# Reshaping a nanobody interface on ClpS

We start with a nanobody that sits with all three CDR loops and part of its framework against two helices and a neighbouring loop of its target, the ATP-dependent Clp protease adapter protein ClpS from Chloroflexota.

Target sequence: MPDEELEKLYRVIILNDDVTTFEFVIVSLVVVFQIEQSRAEAIAWETHTRGQAYVATLPLKEAQEKVFRVQYAARQQGYPLEFVIEPEE

Starting nanobody: QVKLEESGGGLVQAGRSLRLSCAASEHLENAYFTGWFRQAPGKERESVAVISSLSGSTSYADSVKGRFTISRDNAKKTLYLQMNSLKPEDTAVYYCAAARSLSPNSDSWGQGTQVTVSS

The predicted pose of the binder on its target:
Amino acid sequence: MPDEELEKLYRVIILNDDVTTFEFVIVSLVVVFQIEQSRAEAIAWETHTRGQAYVATLPLKEAQEKVFRVQYAARQQGYPLEFVIEPEE
Amino acid sequence: QVKLEESGGGLVQAGRSLRLSCAASEHLENAYFTGWFRQAPGKERESVAVISSLSGSTSYADSVKGRFTISRDNAKKTLYLQMNSLKPEDTAVYYCAAARSLSPNSDSWGQGTQVTVSS
Repeated sequence: MPDEELEKLYRVIILNDDVTTFEFVIVSLVVVFQIEQSRAEAIAWETHTRGQAYVATLPLKEAQEKVFRVQYAARQQGYPLEFVIEPEE
Repeated sequence: QVKLEESGGGLVQAGRSLRLSCAASEHLENAYFTGWFRQAPGKERESVAVISSLSGSTSYADSVKGRFTISRDNAKKTLYLQMNSLKPEDTAVYYCAAARSLSPNSDSWGQGTQVTVSS
């Protein structure tokens, strides 16, 4: 892809599930997405209550790398945690 | 399973205040989040206010920000909702809830307390 297309911005959305703990989600948002603790807690709560929540807007490569890191770690814990990456537009 | 019991609801004139209480059968810290939901007739239940057991951080629905305050007394195993400047649209059954995981199916709920705000 052209470099300009790789810098196009994407929304990262977290999805709820029946297994993943609040602790795992919140630590992942803080450590991998560098989100403040209180905002990470708000995101986790919104995911819980609404089924999904907005996490961040990032360039595609960065979004893919961060989502991969969290989902890989989730699978090591037996969690089916998933994110969706979609164009900002 | 934690048992939750709400109290403090009633009929109140718009602009007035109410304080809801939620007594829990075990320590509130056993759940990551404890909070208040409400359900108005014909509407889905919505989150009103929540407090984190770890950080103590709070989040509020936009419709109640600046008017409602969630708090807790861990020694008394009691969660509170201070509702100021009440509006008719705050009329609902208010529920206390405790959440342990991302799954809403694991939530514990009280039976609810009716709040009715007259104009």

Numbering runs sequentially along each chain, without an antibody scheme. Every structure here is modelled, and every effect on binding is computed from those models rather than measured.

In CDR1, Tyr32 and Phe33 lie against the target's Phe22 and Glu41. The nanobody's Phe33, Phe37, Ser47, Val50 and Ala99 surround target Trp45, while CDR2's Ser52, Ser55 and Ser57 hydrogen-bond to target Glu41. CDR3 reaches the target's His48 and its loop from Asn16 to Thr20. This is our first incumbent, the best design so far, on which substitutions are made.

## 1. Y32D

Y32D is predicted to weaken binding. The tyrosine lies against the target's Phe22, Glu23, Ile26 and Glu41 and hydrogen-bonds to Glu41, whereas aspartate keeps only Phe22. A short, negative side chain is probably a poor match for a hydrophobic patch bordered by glutamates.

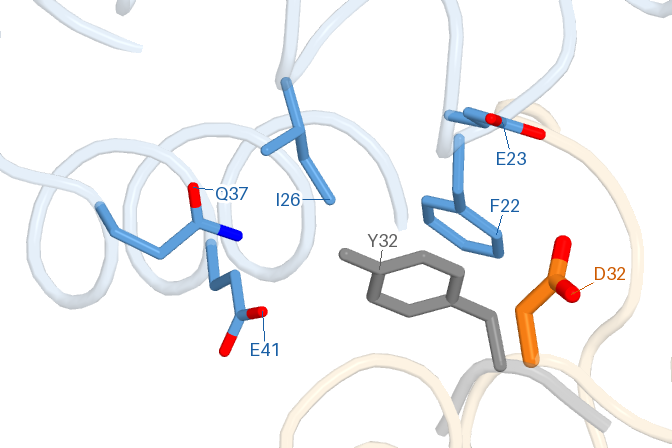
Y32D, with the old side chain gray, the new one orange, and target Phe22, Glu23, Ile26, Gln37 and Glu41 blue. In every panel, a dashed line is a polar contact in that particular model; the text follows the consensus of the predictions, so the two can differ.

## 2. F33I

F33I comes out far behind in the prediction. Phenylalanine spans the target's Phe22, Glu41 and Trp45; with isoleucine, the nanobody cannot be placed reliably. Both residues are hydrophobic, so the ring's reach and flat shape likely matter.

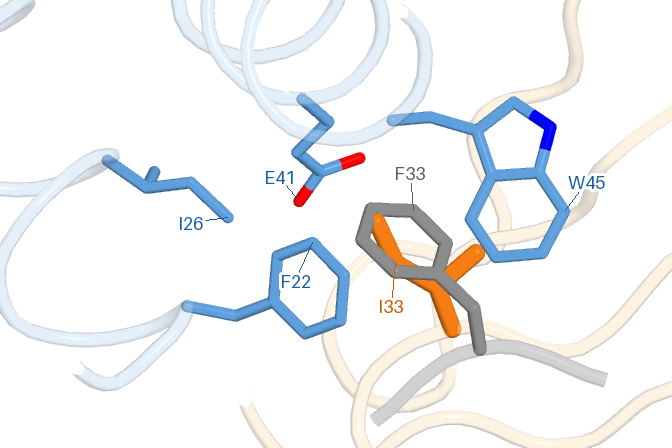
F33I beside target Phe22, Ile26, Glu41 and Trp45.

## 3. S55N

For S55N, the predicted effect is negative. Serine hydrogen-bonds to target Glu41, while asparagine only grazes that residue and Gln37. An amide can donate hydrogen bonds too, but the shorter hydroxyl seems better positioned here.

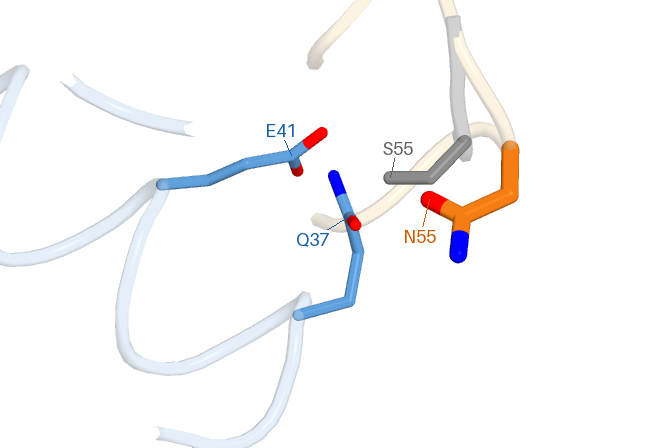
S55N with target Gln37 and Glu41.

## 4. S103E

With S103E, the nanobody is predicted to bind worse. Serine pairs its backbone with target Asp17 and hydrogen-bonds to Asp18. Glutamate still touches Asp18, but loses those bonds and brings negative charges together, which plausibly explains the setback.

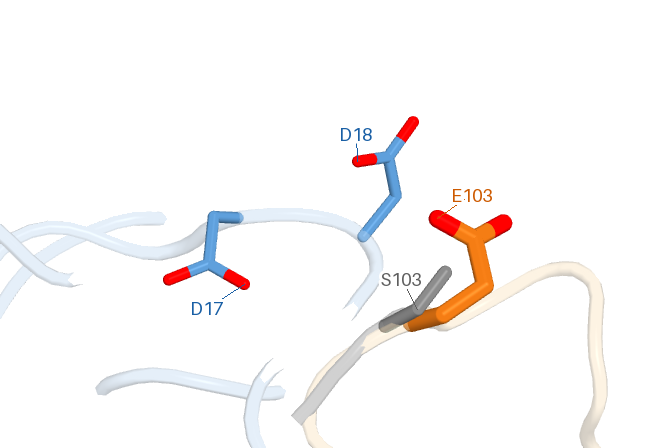
S103E next to target Asp17 and Asp18.

## 5. S57T

S57T leaves the prediction about level, so the incumbent stays. Serine rests against target Ser38 and hydrogen-bonds to Glu41; threonine merely brushes them. Either these contacts matter little, or a new hydrogen bond from nanobody Asn105 to target Asp18 compensates.

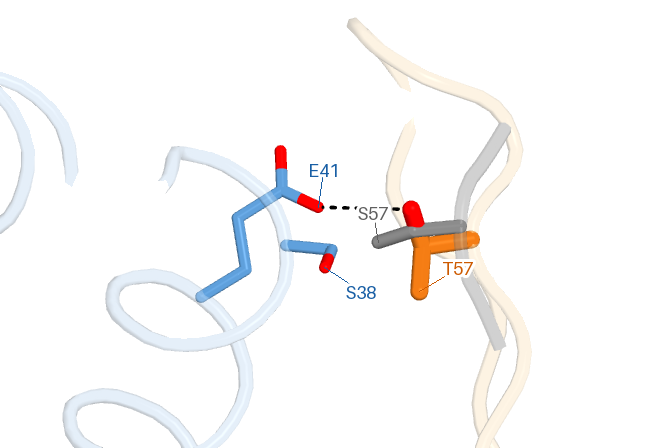
S57T near target Ser38 and Glu41.

## 6. F33K

F33K is predicted to weaken binding greatly. The ring's contacts with target Phe22, Glu41 and Trp45 give way to an uncertain placement. Lysine could in principle pair with Glu41, but burying a charge among aromatic rings is probably too costly.

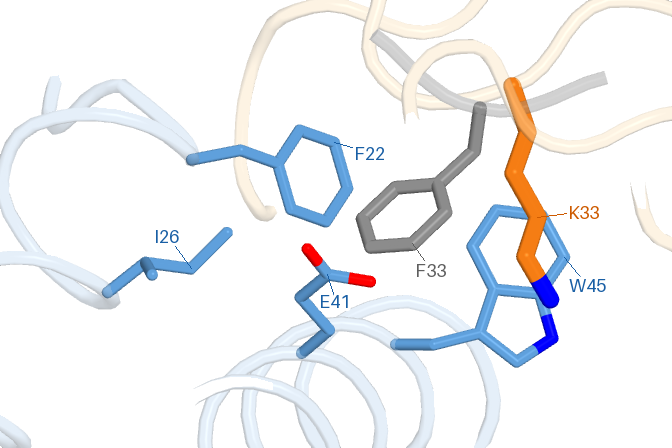
F33K among target Phe22, Ile26, Glu41 and Trp45.

## 7. F33N

F33N also falls far behind in the prediction. No dependable complex emerges, so we have no new contacts to read. Asparagine is presumably too small and polar to replace a ring against the target's Phe22 and Trp45.

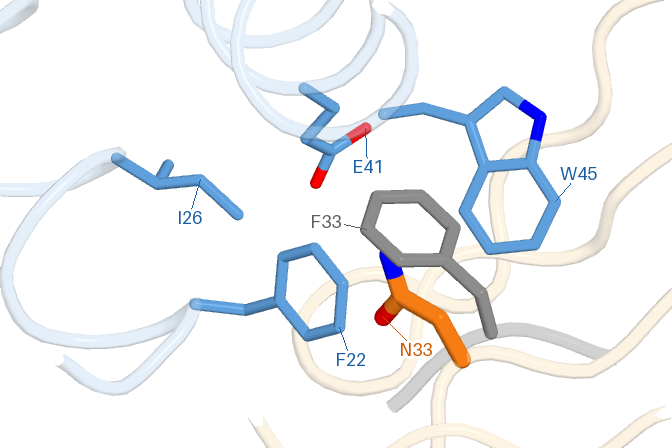
F33N with target Phe22, Ile26, Glu41 and Trp45.

## 8. S57D

The predicted effect of S57D is roughly neutral, and it is not kept. Serine's hydrogen bond to target Glu41 is replaced by a nearby like charge, which we might expect to hurt. However, nanobody Arg100 gains a backbone bond to target Phe22, and nanobody Asn105 engages target Asp18. These gains may offset the repulsion, or position 57 may simply be tolerant.

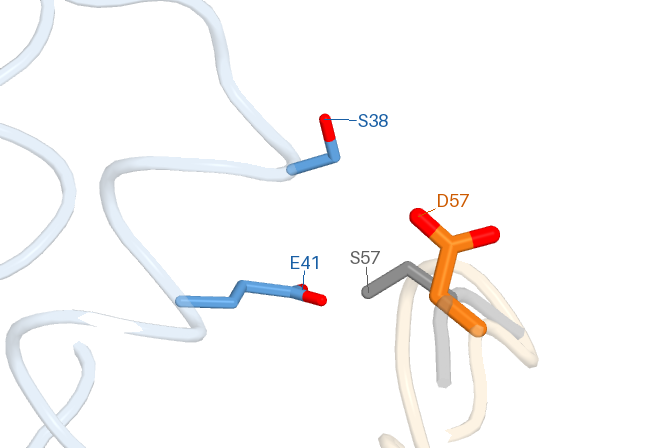
S57D alongside target Ser38 and Glu41.

## 9. F33H

F33H is predicted to bind worse than the incumbent. Histidine keeps contact with target Phe22 and Trp45 but loses Glu41. Despite some gains elsewhere, the nanobody's Tyr32 also stops resting against target Phe22, Glu23 and Ile26. The penalty is milder than with isoleucine, lysine or asparagine, suggesting that a smaller, more polar ring does part of phenylalanine's job.

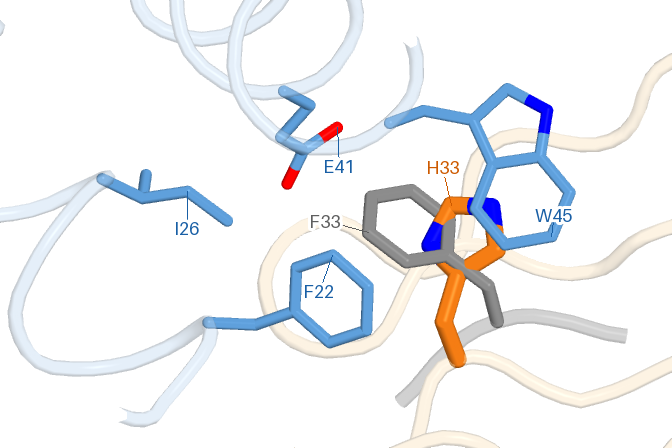
F33H amid target Phe22, Ile26, Glu41 and Trp45.

## 10. F33W+S57N+A99W+P104E

F33W+S57N+A99W+P104E has a large negative predicted effect. In the incumbent, Phe33 and Ala99 both touch target Phe22 and Trp45; this design has no trustworthy binding geometry. Two tryptophans may overcrowd that shared space, but we cannot assign blame to any one substitution.

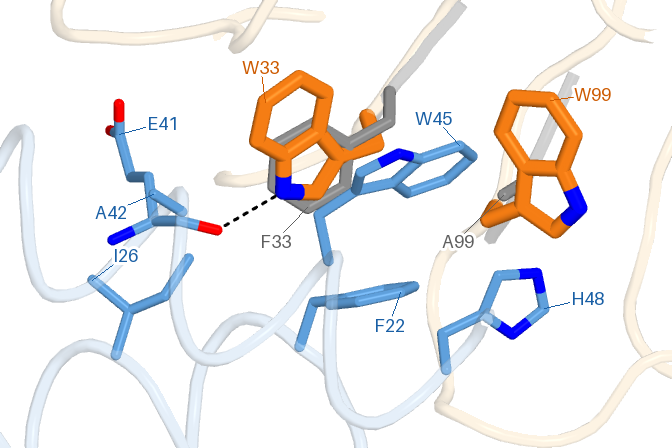
F33W+A99W with target Phe22, Ile26, Glu41, Ala42, Trp45 and His48.

## 11. S101T

S101T comes out ahead in the prediction and becomes the incumbent. Serine's backbone hydrogen-bonds to target His48, whereas threonine settles against target Asp18 and Val19. Nanobody Arg100 gains a backbone bond to target Phe22, and nanobody Asn105 bonds to target Asp18. Meanwhile, the nanobody's Ala99 leaves target Trp45, and its Leu102 loses a backbone bond to His48.

Similar gains elsewhere accompany S57D without benefit, so the likelier explanation is threonine's added methyl group fitting against the target loop.

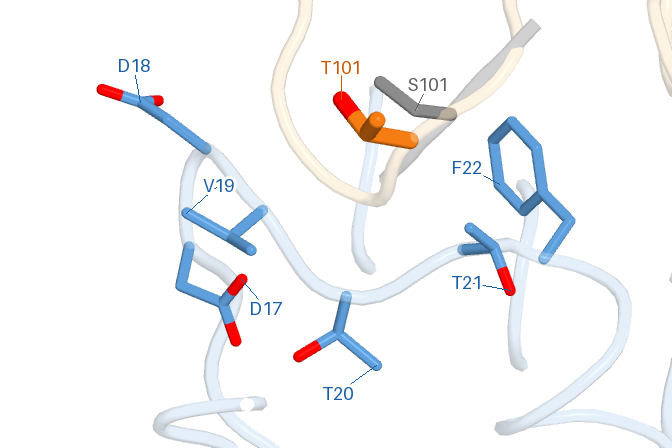
S101T beside the target stretch from Asp17 to Phe22.

## 12. R100N

Added on top of S101T, R100N is predicted to strengthen binding, and we carry it forward. Arginine and asparagine make the same backbone hydrogen bond with target Phe22, so the contacts do not explain the gain.

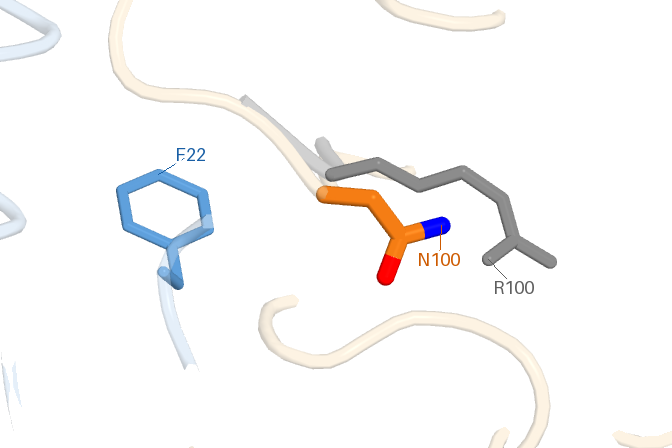
R100N next to target Phe22.

## 13. F33M+A99S+P104R+D107E

The design with F33M+A99S+P104R+D107E is predicted to bind far worse. It removes the Phe33 ring and alters the nanobody's Ala99, Pro104 and Asp107, which all contact target His48. No reliable arrangement results. Losing the ring fits the earlier pattern, although these substitutions cannot be separated here.

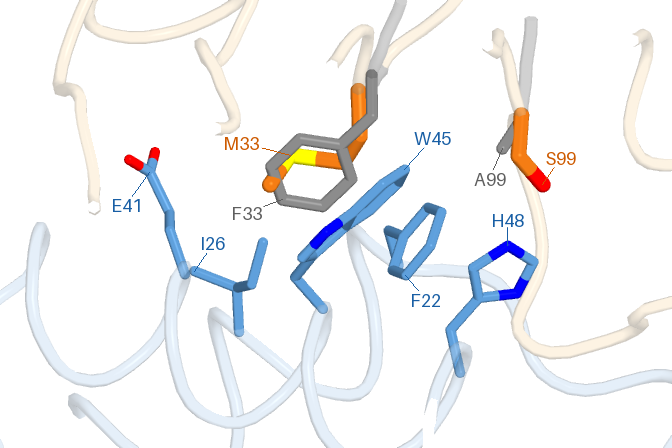
F33M+A99S with target Phe22, Ile26, Glu41, Trp45 and His48.

## 14. P104R

Alone, P104R leaves predicted binding about unchanged, and proline stays. Arginine lies against target His48 as proline does, while neighbouring CDR3 contacts are both gained and lost. This substitution by itself therefore does not account for the previous result.

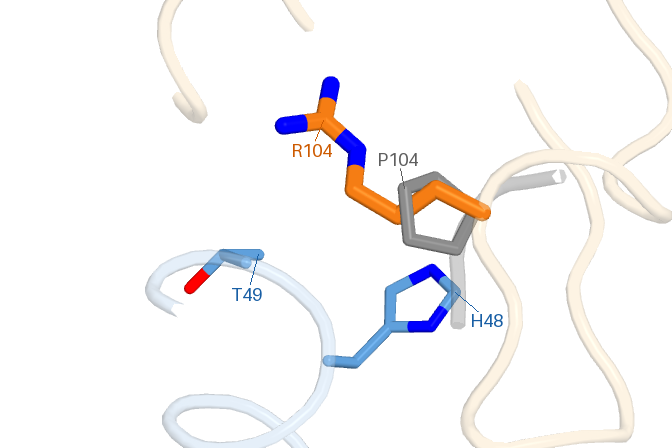
P104R near target His48 and Thr49.

## 15. E29S

E29S finishes about even with the incumbent in the prediction and is not adopted. Neither glutamate nor serine makes a lasting contact with the target, which probably explains why removing the charge matters so little.

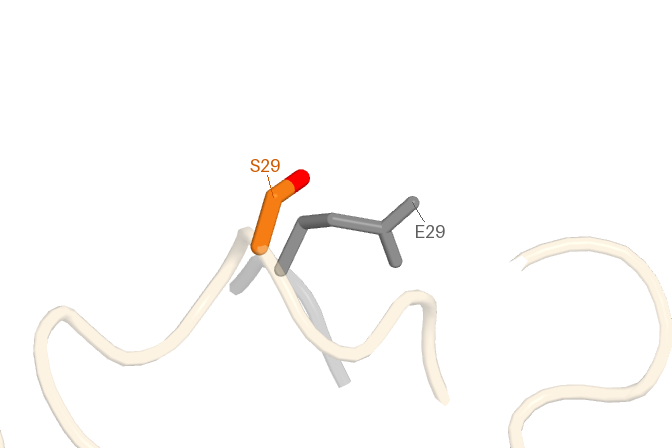
E29S, with no target residue close enough to draw.

## 16. E29S+L54S+S57G+N105R

With E29S+L54S+S57G+N105R, the nanobody is predicted to bind better, giving us a new incumbent. Its Leu54 only skims target Gln37 and Glu41, whereas Ser54 hydrogen-bonds to Gln37, a partner that nanobody Tyr32 now loses. At position 105, asparagine's hydrogen bond to target Asp18 becomes arginine's salt bridge. The nanobody's Ser29 and Gly57 make no persistent contact, and Ser57 is already marginal in the preceding incumbent.

The salt bridge and the Ser54 bond are plausible contributors, but neither is tested alone.

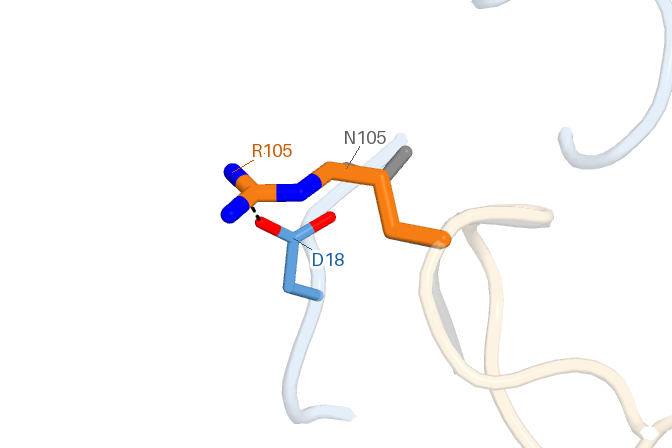
N105R beside target Asp18.

## What this target wants from a binder

The best design overall is design 16, carrying E29S+L54S+S57G+R100N+S101T+N105R. It comes out far ahead of the start in the prediction, with a confidently modelled interface.

Final nanobody: QVKLEESGGGLVQAGRSLRLSCAASEHLSNAYFTGWFRQAPGKERESVAVISSSSGGTSYADSVKGRFTISRDNAKKTLYLQMNSLKPEDTAVYYCAAANTLSPRSDSWGQGTQVTVSS

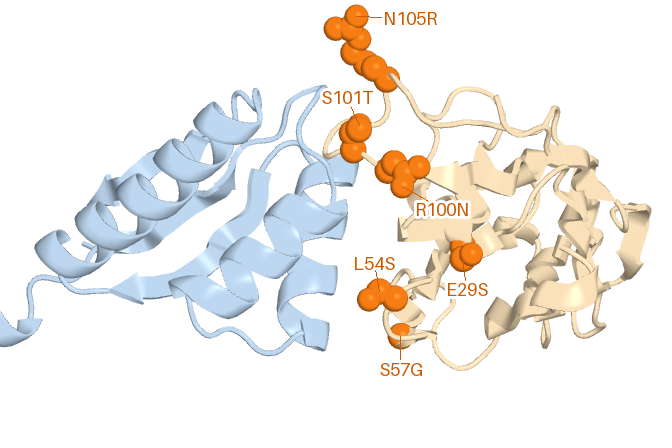
The whole final complex, with the target pale blue, the nanobody pale orange, and side chains that differ from the start as orange spheres.

The predictions favor an aromatic core, with nanobody Tyr32 and Phe33 covering target Phe22 and Ile26. Phe33 also meets target Trp45, alongside nanobody Phe37, Ser47 and Val50, and every design replacing it falls behind. Around that core, the favored design has small hydrogen-bonding side chains: serines at 52 and 55 for target Glu41, and at 54 for target Gln37.

In CDR3, the predictions favor Asn100, Thr101 against the target loop, and Ser103 beside target Asp17 and Asp18, with Arg105 offering a complementary charge. Nanobody Leu102 supplies hydrophobic contact with target Phe22 and Val25, though it is never varied, and the nanobody's Ala99, Pro104 and Asp107 meet target His48.

Nanobody positions 29, 57 and 104 appear tolerant. The changes to avoid, according to the predictions, are replacing Phe33, putting an acid at 32 or 103, and trading Ser55 for the bulkier asparagine.